# A helical minibinder against a DUF6924 protein

The starting design is a 93-residue minibinder that lays its second and third helices against a DUF6924 domain-containing protein from Actinomycetes.

Target sequence: MLPETELTILVRTCFDRPKEWERFLEALTRPDASGEEAIDQVDILDDPAYAGIGVAQLLELVERDEDGWPQHTVLLVVDEEALRGELLALAVCNQPHEDDPLPPSESEEPFRIPPALLASFAADMNLANADFFEIRRNVAEDGVLRKR

Starting design: MDKRLEELHKEADEALYLFKEALKAYRKKYGNTKFYREKHRLYIMLHDNFQEQKEASIEYQEKVKPSQEYLEKGRRRTKKVIRKARRMVKRLK

On binder helix 2, Met45, Leu46 and Asn49 gather around target Leu127, while Lys39 pairs with target Glu6. Helix 3 presents a row of lysines and arginines to an acidic surface that includes target Asp99, Asp131 and Glu134. All structures and binding effects described here are computed estimates, which only experiments could confirm. Each trial makes one edit to the working design, the best binder up to that point.

## The surface around target Asn129

The first trial makes Arg77Val on helix 3. The arginine lies against target Asn129, hydrogen-bonds to its backbone and forms a salt bridge with target Glu134. Predicted binding is improved, and Val77 enters the working design. The valine rests on target Ala128, and among several changes elsewhere, binder Lys73 takes over the bridge to Glu134. A nonpolar side chain may suit this spot when a neighbour can supply the charge.

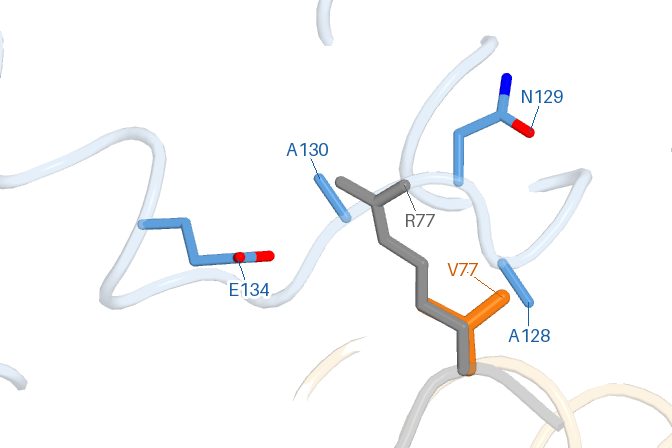
Arg77Val is shown with the old side chain in gray, the new one in orange, and target Ala128, Asn129, Ala130 and Glu134 in blue. In every panel, a dashed line is a polar contact in that particular model; the description keeps to bonds found in a majority of the models.

On helix 2, Asn49Tyr replaces a residue that touches target Leu127 and hydrogen-bonds to target Asn129. The calculation strongly disfavors the edit. No reliable bound arrangement emerges, possibly because the ring is too large for the space the amide occupies.

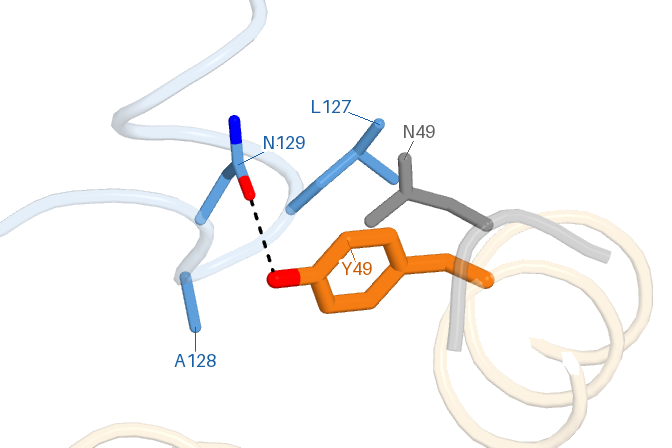
Asn49Tyr is shown beside target Leu127, Ala128 and Asn129.

## The middle of helix 3

Arg83Trp exchanges an arginine lying against target Trp69 for an aromatic residue. This variant comes out far behind in the prediction. The tryptophan keeps that contact, touches target Gln71 and hydrogen-bonds to target Asp65, but binder Arg87 and Arg91 lose their packing against target Gln71 and Glu6, respectively. The lost charge and the disturbance along the helix may outweigh the local gains.

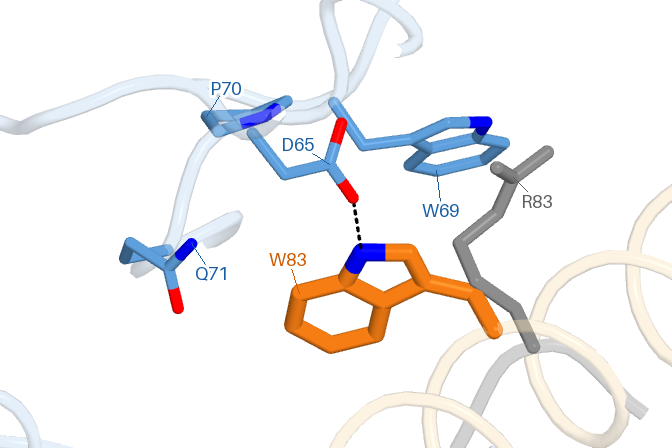
Arg83Trp appears with target Asp65, Trp69, Pro70 and Gln71.

The adjacent edit, Lys84Asn, alters a residue that only grazes target Met125, Asn126 and Ala128. Predicted binding is sharply reduced, and the binder cannot be placed with confidence. Such light contacts do not explain so large an effect, although the lysine's reach or charge may matter.

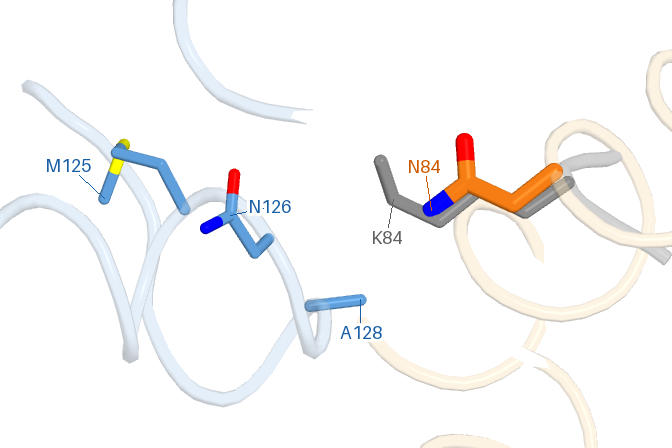
Lys84Asn is drawn near target Met125, Asn126 and Ala128.

Arg76Val removes a side chain that contacts target Asp99, Asp131 and Phe133 and forms a salt bridge with Asp131. The edit is predicted to destabilize the complex greatly. The binder shifts, bringing the valine against target Trp69 and Gln95, while binder Asn49 loses its packing with target Leu127. The long, charged arginine probably helps hold both helices in register.

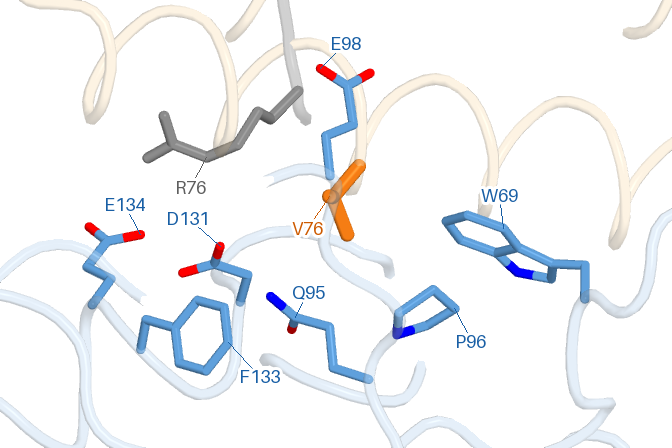
Arg76Val is shown among target residues including Trp69, Gln95, Asp131 and Phe133.

## Polar contacts at the centre and rim

Asn49Ala trims away the amide that sits against target Leu127 and hydrogen-bonds to target Asn129. The change is predicted to diminish binding. Alanine still touches Leu127, but neither it nor binder Gln53 now bonds to Asn129. Taken with the tyrosine result, this suggests that the position needs both modest size and a polar group.

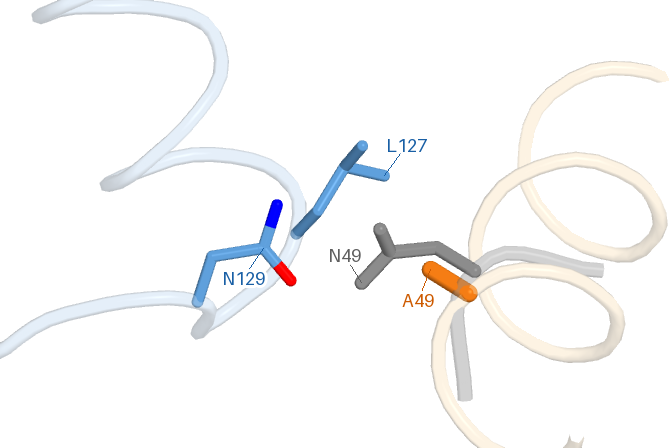
Asn49Ala appears next to target Leu127 and Asn129.

Near the end of helix 3, Lys90Arg changes the salt-bridge partner of target Glu66. Predicted binding is essentially unchanged, so the working design keeps its lysine. The arginine pairs with both target Asp65 and Glu66, while binder Arg91 loses its packing against target Glu6. An extra ion pair at the rim may be worth little, since water competes for exposed charges.

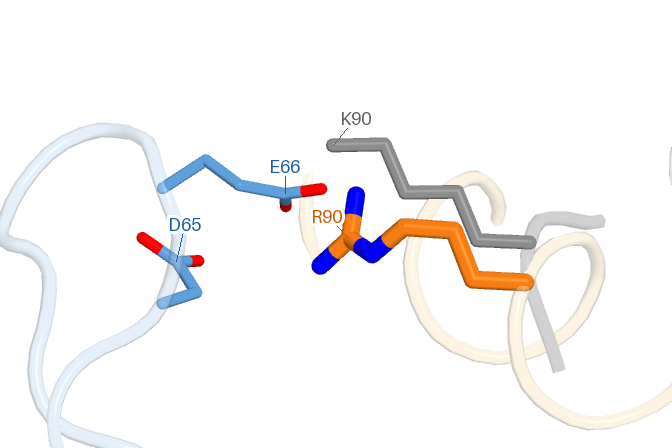
Lys90Arg is drawn with target Asp65 and Glu66.

## Helix 3 opposite target Ala128 to Asp131

Val77Leu lengthens the nonpolar side chain resting on target Ala128. The variant comes out ahead in the prediction, and Leu77 is carried forward. Leucine lies against target Asn129 and Ala130, and binder Gln53 gains a hydrogen bond to the backbone of target Ala128. The longer side chain probably covers this loop more fully than valine does, and leucine is also generally better suited to a helix.

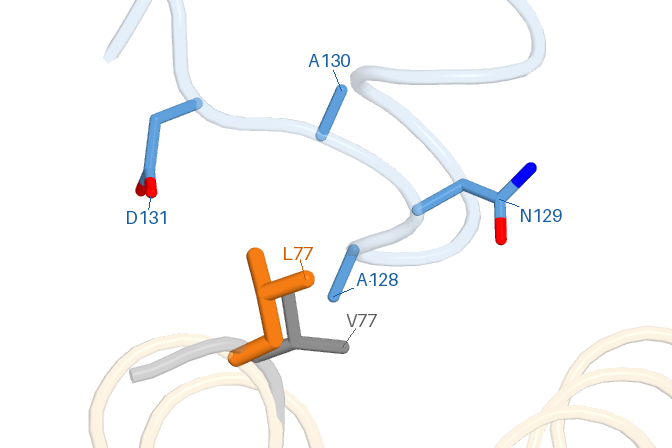
Val77Leu is shown against target Ala128, Asn129, Ala130 and Asp131.

Arg76Glu reverses the charge of the residue that bridges to target Asp131 and touches target Asp99 and Phe133. It is heavily disfavored by the calculation, which yields no dependable model of the complex. Repulsion from the aspartates is plausible, but neutral valine also fares badly here, so the loss of arginine itself is the likely common cause.

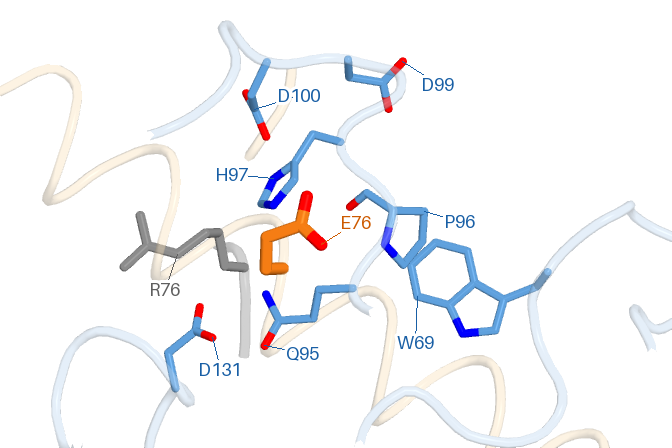
Arg76Glu appears among target residues including Gln95, Asp99, Asp100 and Asp131.

## Helix 2 between target Glu6 and Leu127

Leu42Phe places a ring where leucine leans on target Glu6. The edit is predicted to boost binding substantially, and Phe42 joins the working design. Phenylalanine retains that contact and also reaches target Asn126, although binder Gln53 loses its hydrogen bond to target Asn129. The broad ring probably fills space between two parts of the target that lie far apart in sequence.

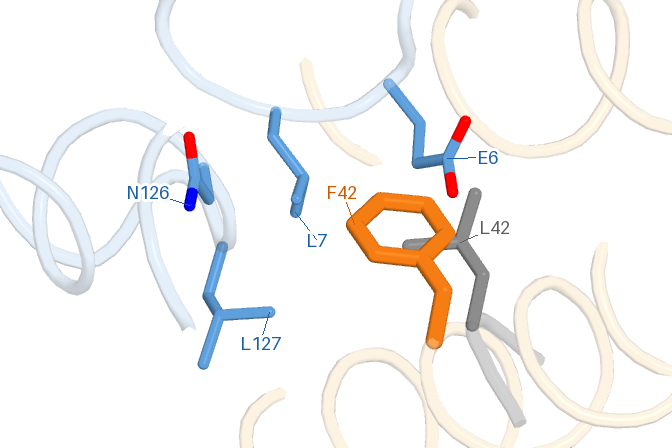
Leu42Phe is drawn with target Glu6, Leu7, Asn126 and Leu127.

One turn along, Leu46Asp substitutes a short acid for a leucine in contact with target Leu127. Predicted binding is greatly reduced, with no trustworthy placement of the binder. The likely costs are lost hydrophobic contact and a carboxylate stripped of water beside a nonpolar side chain.

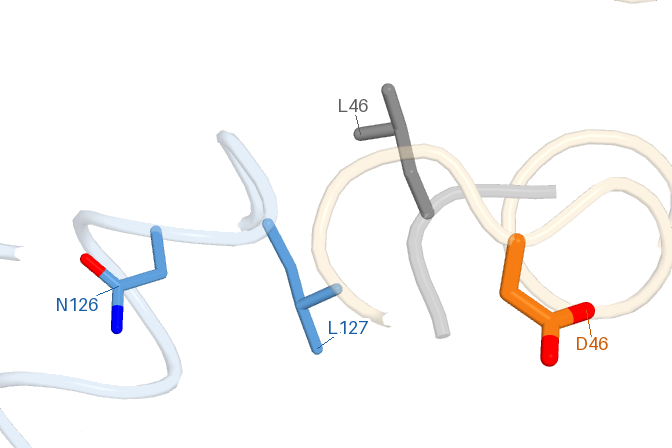
Leu46Asp is shown beside target Asn126 and Leu127.

Glu38Lys reverses a charge that only brushes target Glu6. The variant comes out about level in the prediction, and Glu38 stays. Lysine lies against Glu6 and forms salt bridges with it and target Asp43, while binder Asn49 and Gln53 gain hydrogen bonds to target Asn129. As at binder position 90, new peripheral ion pairs may barely repay the cost of displacing water.

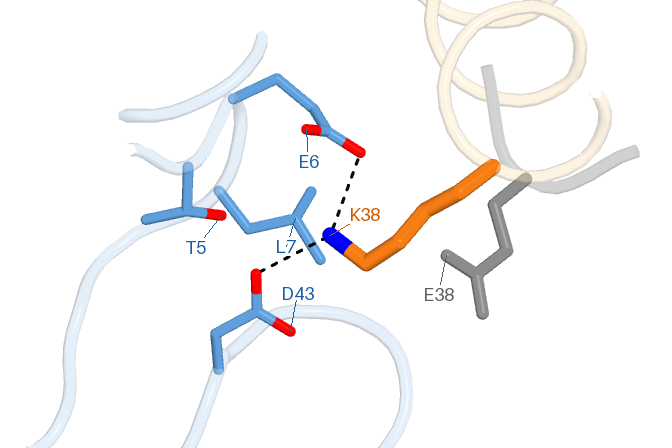
Glu38Lys appears with target Thr5, Glu6, Leu7 and Asp43.

## Along the target from Met125 to Glu134

On helix 3, Lys73Arg replaces a lysine that lies along target Glu134 and pairs with its charge. The calculation shows no real preference, and the edit is not kept. Arginine preserves both interactions and adds a hydrogen bond to the backbone of target Asn129. Either residue appears to supply the positive charge adequately.

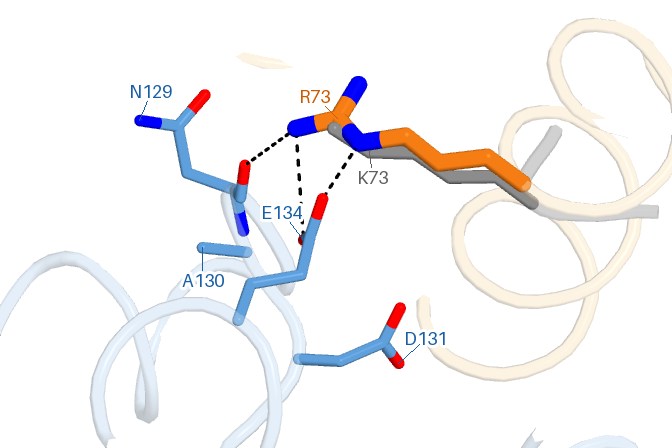
Lys73Arg is drawn near target Asn129, Ala130, Asp131 and Glu134.

Leu46Tyr puts an aromatic side chain in place of the helix 2 leucine that meets target Leu127. This is predicted to destabilize the complex severely. Tyrosine still touches Leu127, but binder Lys84 loses its hydrogen bond to the backbone of target Met125 and its packing against target Asn126. The added bulk seems to disturb neighbouring contacts, which, with the aspartate result, points to a need for a medium-sized nonpolar residue.

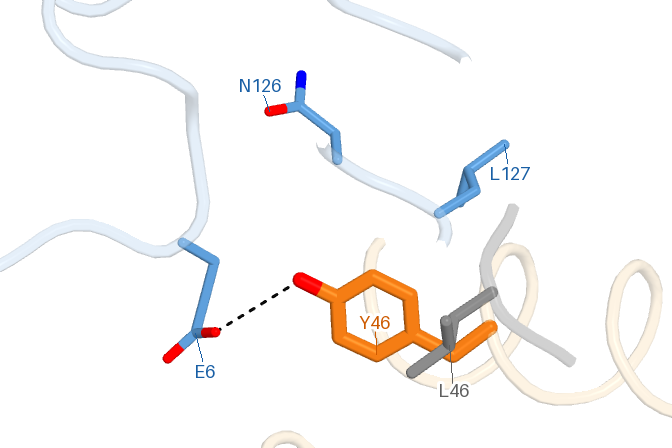
Leu46Tyr is shown with target Glu6, Asn126 and Leu127.

Asn49Tyr is tried again, now in a working design carrying Leu77 and Phe42, where the asparagine touches target Leu127 and hydrogen-bonds to its backbone. The variant again comes out far behind in the prediction. Tyrosine contacts and bonds to target Asn129 instead, and binder Gln53 loses its bond to the backbone of target Ala128. The ring apparently cannot reproduce the close fit of the small amide in either background.

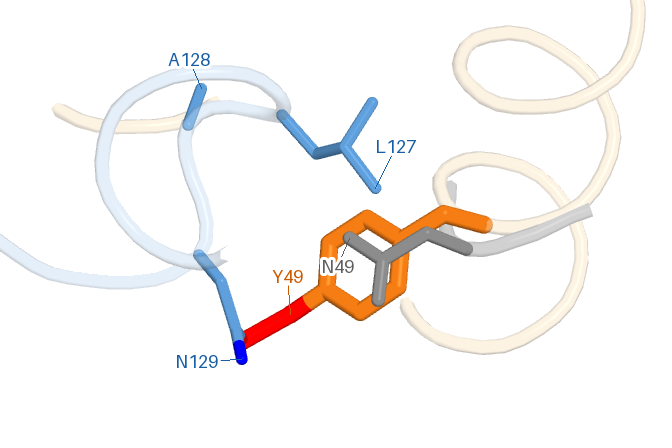
Asn49Tyr appears alongside target Leu127, Ala128 and Asn129.

## The interface as a whole

The best design of the series differs from the start by Leu42Phe and Arg77Leu, the latter by way of valine, and its predicted binding is greatly improved.

Final design: MDKRLEELHKEADEALYLFKEALKAYRKKYGNTKFYREKHRFYIMLHDNFQEQKEASIEYQEKVKPSQEYLEKGRRLTKKVIRKARRMVKRLK

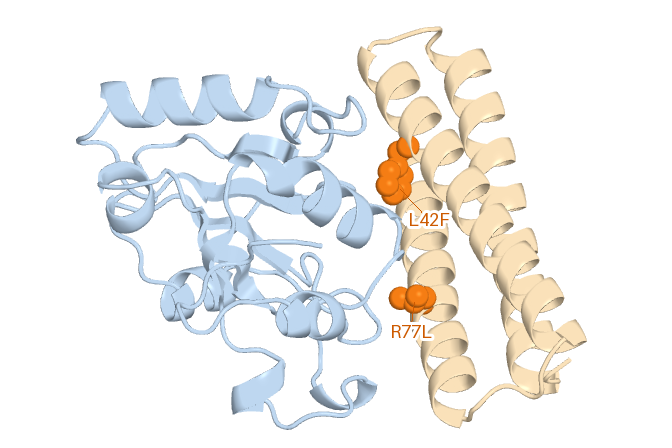
The final complex is shown with the target in pale blue, the binder in pale orange and the side chains that differ from the start as orange spheres.

The predictions favor a binder that fits closely around target Met125 to Ala130. This calls for an aromatic ring at binder position 42 spanning target Glu6 and Asn126, leucine at 46 against target Leu127, and leucine at 77 over target Asn129 and Ala130. A small polar side chain at binder position 49 bonds to the target backbone, as does nearby Gln53.

Around this centre, the predictions favor long, positively charged residues on helix 3: Arg76 at target Asp131 and Phe133, Arg83 on target Trp69, and Lys84 reaching the backbone of target Met125 and Asn126. Lysine and arginine serve about equally at binder positions 73 and 90, and extra salt bridges from 38 or 90 bring no clear computed gain. The calculations disfavor tyrosine at binder positions 46 and 49, an acid at 46, loss of the amide at 49, and giving up the basic side chains at 76, 83 and 84.